# Reshaping a nanobody surface against a Flavobacterium gamma-glutamylcyclotransferase family protein

## The starting design

The target is a gamma-glutamylcyclotransferase family protein from Flavobacterium, and the sequence shown may be one domain of it. The binder is a nanobody of 115 residues. Both chains are numbered sequentially from their first residue, so the nanobody numbers follow no antibody scheme. All structures and binding outcomes here are computed predictions; nothing has been measured.

Target sequence: MEKLFAYASLKNEDHQKDLFGRILEGTPETLVGYILKEIQIEEEFGLVHYPIINETNKTEDTISGMLYEVTKQELNQVDRYEGLHYRRVEVHLQSNQKAWAYSAAI

Starting nanobody: QVQLQESGGGLVQPGGSLRLSCAASGSIVGRFDFGWYRQPPGKQREWVATIISSGSTIYADSVKGRFAISRDNAKNTVYLQMNDLKPEDTAVYYCNALYGRKASWGQGTQVTVSS

This is the structural model for those sequences.
């Protein structure tokens, strides 16, 4: 089982059903050293801005989210879903747990 | 399918204030990410603000300090408080709701800032 920190659409249970075929059980968590930003993505009706996080390495910068346990197969599905706009990175949560998160590619 | 309805637009003098509302069908405010966009006359639609499900907010530089996005989960409604309005804020304002890479849009509400 892999640990996944979700801060935006991956927290949505309806989206989890669509993506994984199940609702994930998670716990509230905090990611330190990141700020919330947006990324522009071309969609059917023009550019849409989606949430994304950027690393700052500053301890006062935090992101609230959920920590989930997922299979390696499910993590690969998230990689495909996030595509080229996001990169999977290993992060340390405020609880000192390690997890995967999807962050800006620079 | 999510349906969104904006309201609260109108004619206002420069320096004035308006609050826009985005009422959503279904109980999705608090679970989805929401955004406000605007389309000025003769220009492309531009992003204004986002509120994500955790309640965190992000703003375009042109509106920071003047606009505030918020929500009321119980009323299933997202708001845009617009203060210190300027003629360049004149536009049709749209809200959207994000579900993965799918966006649902409202029909828009006209805001006109004119002396």

The modelled nanobody touches the target with all three CDRs and part of its framework. In CDR1, R31 makes a salt bridge with the target's D14 and a backbone hydrogen bond to N12, while F32 packs against N12. In CDR2, I52 and I58 cover the target strand around L36, K37 and E38, and S53 hydrogen-bonds to the target's K11. In CDR3, Y99 reaches D14, H15 and D18 on a target helix, L98 packs on the target's Y50, and R101 lies against I41, Y50 and Y81. Framework residues Y37, R45 and W47 hold the strand and loop near the target's F45 and H49.

The target surface is therefore mixed: acidic along the helix, greasy in places along the strands, and rich in exposed backbone. Each trial below starts from the best design so far, the parent.

## Trial 1: G30→S, R31→S, Y99→R

Let's talk about G30→S, R31→S and Y99→R. Together they help predicted binding to the target, and the triple mutant becomes the parent.

Positions 30 and 31 are in CDR1, and 99 is in CDR3. S30, like G30 before it, makes no steady contact. S31 gives up the arginine's salt bridge with the target's D14 but keeps the backbone hydrogen bond to N12 and adds one from its side chain. R99 still packs on the target's D14 and H15, and it replaces the tyrosine's hydrogen bond to D18 with a salt bridge. A likely reason for the gain is that a positive side chain at 99 suits the acidic helix, though this trial alone cannot divide the credit.

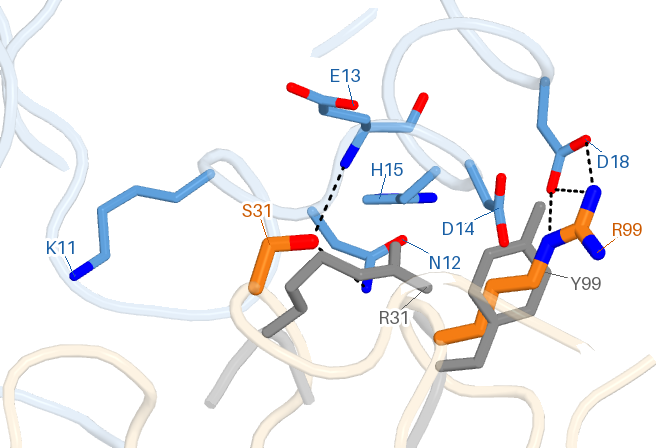
Close-up of Y99→R and R31→S near the target's K11, N12, D14, H15 and D18, with the old side chains in gray, the new ones in orange and the target's residues in blue. Only one of the repeated predictions is pictured each time, with dashes for its possible hydrogen bonds; the discussion ignores those that don't recur across predictions.

## Trial 2: S54→Q, S56→I

If we introduce S54→Q and S56→I, what we will see is much looser predicted binding. The parent stays.

Both residues are in CDR2. In the parent, S54 only grazes the target's K11 and S64, and S56 makes slight contact with L36. The longer Q54 hydrogen-bonds to K11 and to the backbone of Y7 and S64, while I56 packs on the target's L36 and I63. On paper the interface grows, so the contacts do not explain the large loss. The trial is a caution against counting new contacts as new affinity.

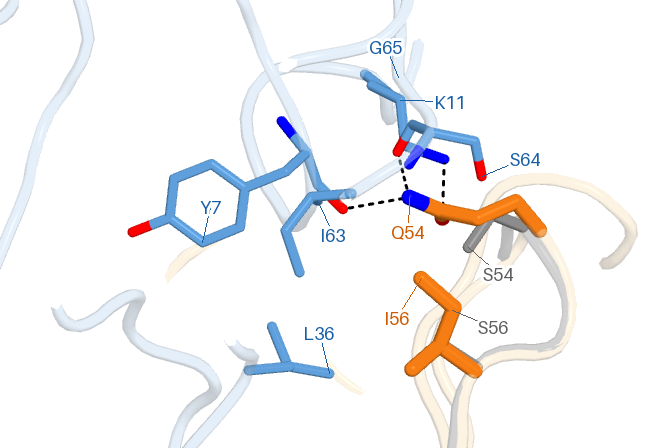
Close-up of S54→Q and S56→I near the target's Y7, K11, L36, I63 and S64.

## Trial 3: R99→Y

The effect of R99→Y on predicted binding is detrimental, and the parent is kept.

This mutation restores the starting residue at CDR3 position 99 while leaving S30 and S31 in place, so it tests that position alone. R99 packs on the target's D14 and H15 and pairs with D18. Y99 now packs only on N12, and the salt bridge is gone. The probable reason is that a large, uncharged ring is a poorer match than arginine for a spot beside two acids. The result also suggests that R99 contributes to the gain in trial 1.

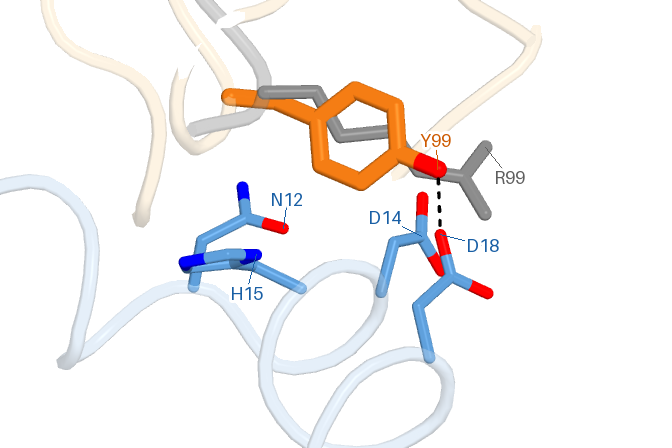
Close-up of R99→Y near the target's N12, D14, H15 and D18.

## Trial 4: F32→L, I58→L, K102→R

With F32→L, I58→L and K102→R, the predicted hold of the binder on the target tightens. All three mutations carry forward in the new parent.

These are conservative swaps in CDR1, CDR2 and CDR3 respectively. L32 packs on the target's N12, which F32 only brushed. L58 covers the same L36, K37 and E38 as the isoleucine did, and R102 keeps the lysine's salt bridge with D18. Nearby in CDR1, S27 gains hydrogen bonds to the target's N12 and D14, and I28 gains a backbone hydrogen bond to N12. The improvement may come from CDR1 settling more closely around N12, but the three mutations are not separated.

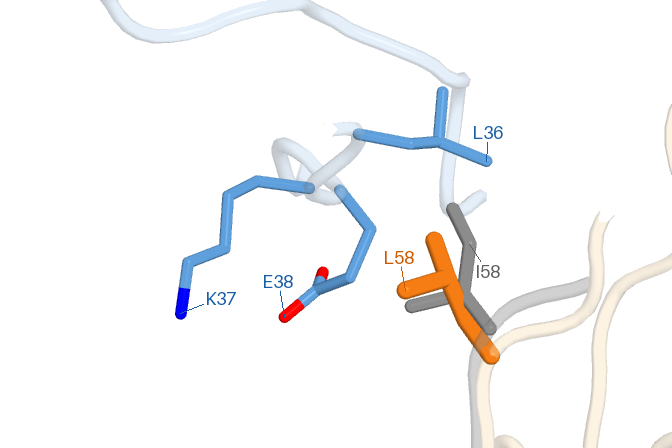
Close-up of I58→L near the target's L36, K37 and E38.

## Trial 5: I28→P, S54→N

Under I28→P and S54→N, predicted affinity for the target goes up. The double mutant becomes the parent.

P28, in CDR1, loses the isoleucine's backbone hydrogen bond to the target's N12 and its packing on E13, and makes no steady contact of its own. N54, in CDR2, does the opposite: where S54 hardly met the target, the asparagine packs on S64 and its side chain hydrogen-bonds to that residue's backbone. Neighboring S53 moves its hydrogen bond from the target's K11 to the backbone of A8 and packs there too. R99 adds packing on N12, while S27 drops its bond to D14. The new polar anchor at S64 plausibly outweighs what P28 gives up, although the pair was tried only together.

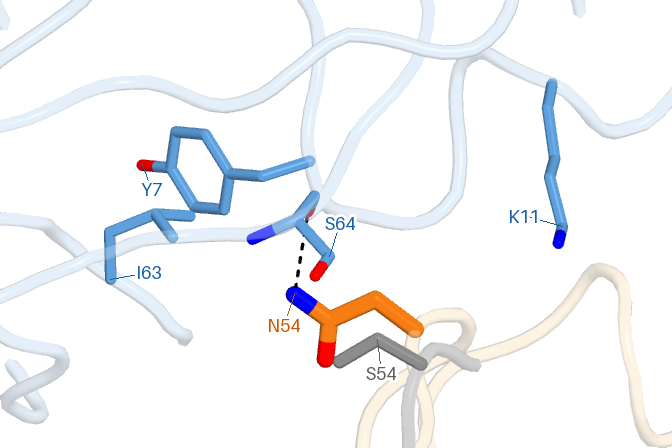
Close-up of S54→N near the target's Y7, K11, I63 and S64.

## Trial 6: S53→T, N54→T, R99→K

Let's talk about S53→T, N54→T and R99→K. Together they hurt predicted binding to the target, so the parent is unchanged.

In CDR2, T53 keeps the serine's hydrogen bond to the backbone of the target's A8 and extends its packing to S9. T54 still packs on S64 but loses the asparagine's hydrogen bond. In CDR3, R99 had salt bridges with both D14 and D18; K99 retains only packing on the target's N12 and H15. The lost polar and charged contacts are a reasonable explanation as a group, with no way to say which matters most.

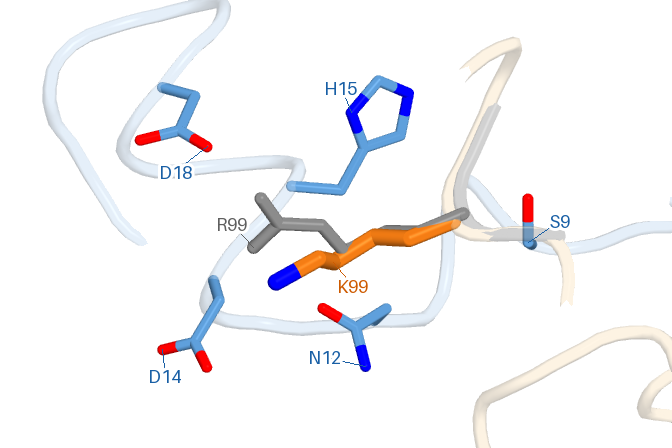
Close-up of R99→K near the target's N12, D14, H15 and D18.

## Trial 7: L32→W, S53→G

If we introduce L32→W and S53→G, what we will see is far looser predicted binding. The parent stands.

W32, in CDR1, packs on the target's N12 just as the leucine did, despite being much larger. G53, in CDR2, has no side chain with which to keep the serine's hydrogen bond to the backbone of A8, and only a faint contact with K11 remains. S27 also loses its hydrogen bond to the target's N12. The drop may reflect these missing polar contacts, the bulk of tryptophan, or both.

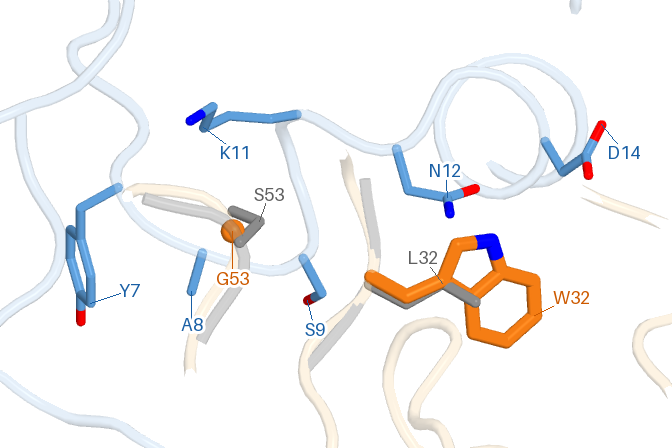
Close-up of S53→G and L32→W near the target's A8, K11 and N12.

## Trial 8: A103→V

The effect of A103→V on predicted binding is favorable, and V103 enters the parent.

This is a single mutation near the end of CDR3. A103 makes no steady contact with the target. The slightly larger valine packs on the target's V48, another greasy side chain. Since nothing else is changed, the gain belongs to this mutation, and the added hydrophobic contact is its likely source.

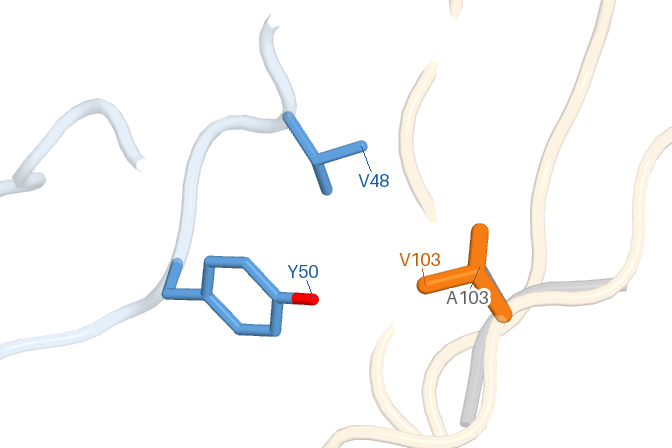
Close-up of A103→V near the target's V48 and Y50.

## Trial 9: S31→L, L58→W, R99→H

With S31→L, L58→W and R99→H, the predicted hold of the binder on the target loosens greatly. The parent is retained.

In the parent, S31 hydrogen-bonds to and packs on the target's N12, L58 covers L36, K37 and E38, and R99 pairs with D14 and D18. For the triple mutant, the model does not settle on a trustworthy arrangement, so there are no new contacts to read. Swapping a small polar residue for a greasy one, enlarging L58 and replacing the arginine could each contribute; the trial cannot tell them apart.

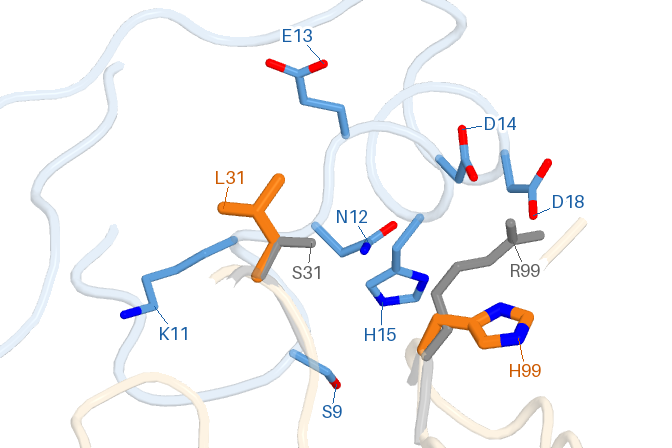
Close-up of R99→H and S31→L near the target's N12, D14, H15 and D18.

## Trial 10: L58→Y, N96→D, R101→G

Under L58→Y, N96→D and R101→G, predicted affinity for the target goes down sharply. None of the three is kept.

L58 packs on the target's strand at L36, K37 and E38, and N96, in CDR3, lies only lightly near V48. R101 is much busier: it packs on the target's I41, Y50 and Y81, forms a salt bridge with E43, and makes a backbone hydrogen bond to Y81. Again the mutant's placement is too uncertain for its contacts to be trusted. Glycine cannot supply R101's side-chain contacts, which may account for part of the loss, but the other two mutations remain possible causes.

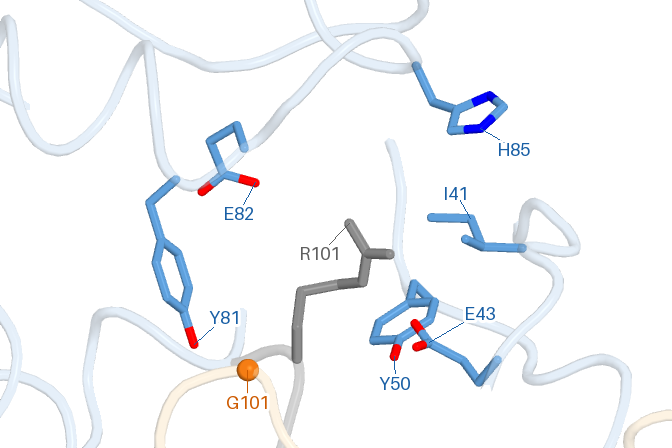
Close-up of R101→G near the target's I41, E43, Y50 and Y81.

## Trial 11: S27→L

Let's talk about S27→L. It hurts predicted binding to the target badly, and S27 remains in the parent.

S27, in CDR1, hydrogen-bonds to the target's N12. L27 cannot make that bond with its side chain and instead packs on D14. Over in CDR2, S53 loses its packing on the target's A8. As a single mutation, this one is easier to interpret: a greasy side chain beside an acid is probably a poor trade for a small polar one bonded to N12.

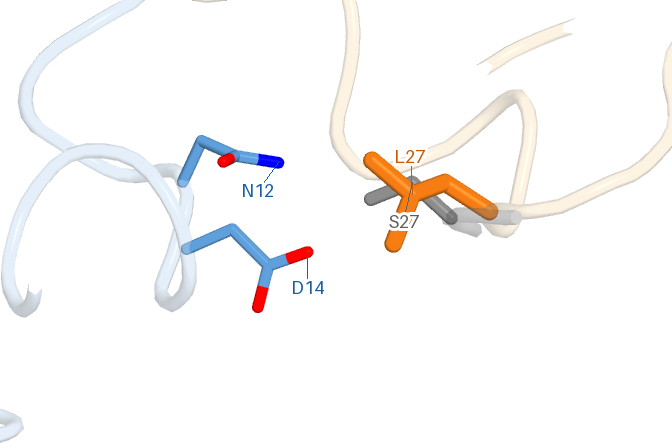
Close-up of S27→L near the target's N12 and D14.

## Trial 12: G100→E

If we introduce G100→E, what we will see is far looser predicted binding. The parent keeps its glycine.

G100, in CDR3, makes a backbone hydrogen bond to the target's S9. E100 preserves it and adds more: side-chain hydrogen bonds to S9 and to the backbone of L10, plus packing on H15 and Y81. Yet it also brings a negative charge close to the target's E82. Elsewhere, D33 loses its hydrogen bond to the backbone of S9, S53 its packing on A8, and R99 its packing on D14. Repulsion between like charges is a plausible reason for the loss.

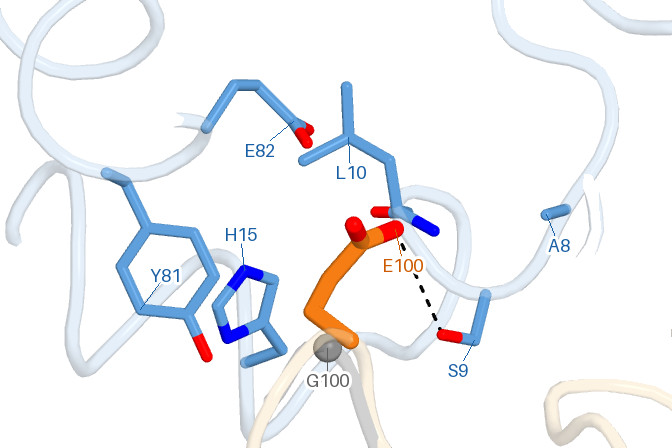
Close-up of G100→E near the target's S9, L10, H15, Y81 and E82.

## Trial 13: S31→T, R99→S

The effect of S31→T and R99→S on predicted binding is neutral. With no gain to carry forward, the parent stays.

T31 keeps the serine's hydrogen bond to and packing on the target's N12, and also packs on K11. S99 gives up both salt bridges, to D14 and D18, along with the arginine's packing, and keeps just a hydrogen bond to N12. The contacts do not readily explain a level result. T31 might compensate for the loss at 99, or the arginine might matter less in this parent than its contacts imply.

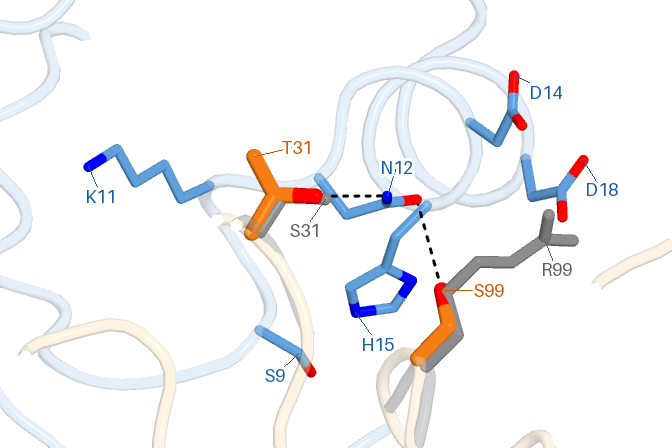
Close-up of R99→S and S31→T near the target's K11, N12, D14, H15 and D18.

## Trial 14: G100→D

With G100→D, the predicted hold of the binder on the target loosens greatly. G100 remains.

Aspartate is shorter than glutamate but carries the same charge. D100 keeps the backbone hydrogen bond to the target's S9, hydrogen-bonds to H15, and packs on H15 and Y81. It too sits close to the target's E82. R101 loses its backbone hydrogen bond to Y81, and V103 no longer packs on V48. Like-charge repulsion again fits the result.

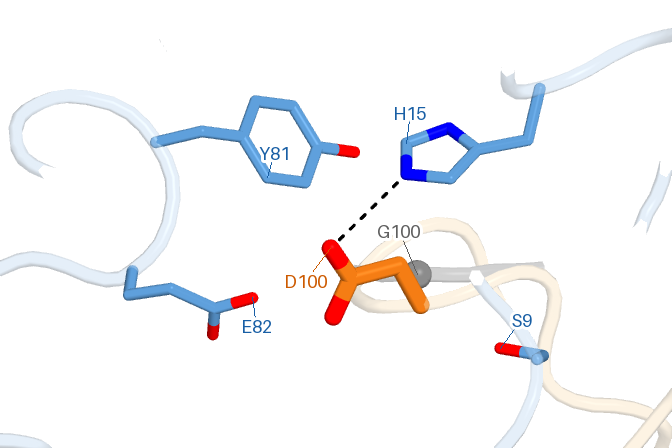
Close-up of G100→D near the target's S9, H15, Y81 and E82.

## Trial 15: D33→P, N54→K

Under D33→P and N54→K, predicted affinity for the target goes down. The parent is unchanged.

D33, in CDR1, packs on the target's A8 and S9 and hydrogen-bonds to the backbone of S9. P33 keeps the packing and reaches P51, but its side chain cannot hydrogen-bond. In CDR2, K54 makes no steady contact, so the asparagine's hold on S64 is gone, and S53 lets go of A8. L32 gains packing on S9. The loss of polar contacts on both loops is the likely reason, with the two mutations' shares unknown.

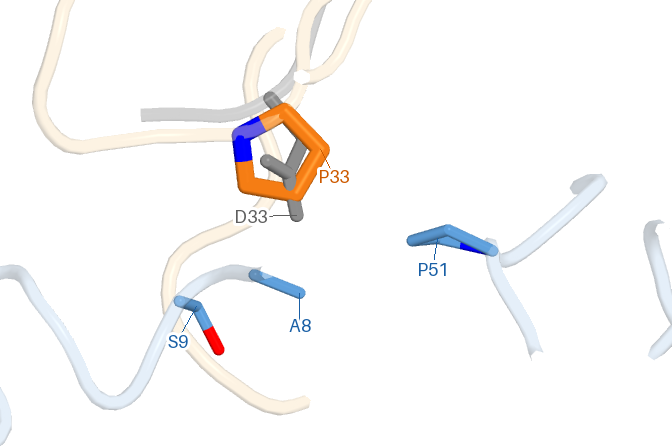
Close-up of D33→P near the target's A8, S9 and P51.

## Trial 16: N54→V, V103→F

Let's talk about N54→V and V103→F. Together they hurt predicted binding to the target severely, and neither is adopted.

V54 packs on the target's Y7 and S64 but cannot replace the asparagine's side-chain hydrogen bond to the S64 backbone. In CDR3, F103 leaves the greasy V48 and packs on the charged E43 instead. S53 also loses its packing on A8. Both swaps appear to put greasy side chains where the surroundings suit them less well, though their effects are not separated.

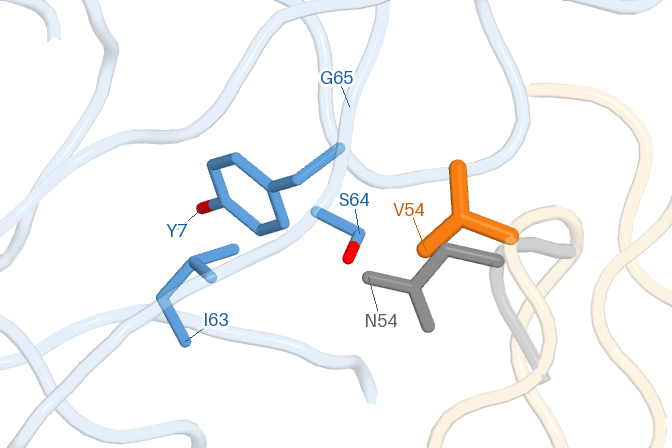
Close-up of N54→V near the target's Y7, I63 and S64.

## The best design

The best design is the parent established in trial 8. It is predicted to bind far better than the starting nanobody, and its modelled interface is confident. It carries I28→P, G30→S, R31→S, F32→L, S54→N, I58→L, Y99→R, K102→R and A103→V.

Best nanobody: QVQLQESGGGLVQPGGSLRLSCAASGSPVSSLDFGWYRQPPGKQREWVATIISNGSTLYADSVKGRFAISRDNAKNTVYLQMNDLKPEDTAVYYCNALRGRRVSWGQGTQVTVSS

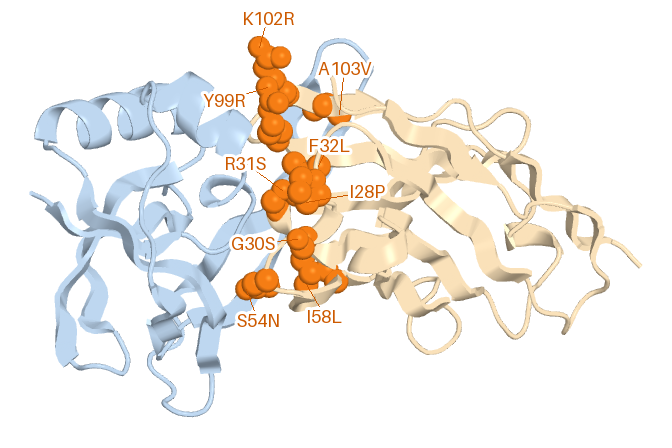
The whole complex, with the target in pale blue, the binder in pale orange and the side chains that differ from the start shown as orange spheres.

## What this target wants from a binder

Around the target's N12, the predictions favor small polar side chains in CDR1. S27 has the clearest support, since leucine there is strongly unfavorable on its own. Serine at 31 is a sound choice, and threonine is tolerated alongside S99. L32 sits well in the best design, while tryptophan there appears only in a failed pair. D33 is worth keeping for its bond to the S9 backbone, though its replacement was never tested alone.

In CDR2, the predictions favor S53 beside A8 and N54 beside S64. Glutamine, threonine, lysine and valine at 54 all appear in weaker designs, but always with other mutations. Leucine at 58 suits the L36 to E38 strand; tryptophan and tyrosine there come only in combinations that lose heavily.

In CDR3, arginine beats tyrosine at 99 beside D14 and D18, yet the level result with serine means its charge may not be essential. R102 keeps a salt bridge with D18. R101 looks like a central anchor by its contacts, though its removal was not isolated. G100 should stay free of negative charge, because both acids fail there near E82. At 103, valine's modest greasy contact with V48 is favored over alanine, while phenylalanine is doubtful.

The broad lesson is to match each patch: small polar groups for N12 and the exposed backbone, positive charge toward D18, and compact greasy side chains on the strands. Extra contacts alone are a poor guide, as Q54 and E100 show.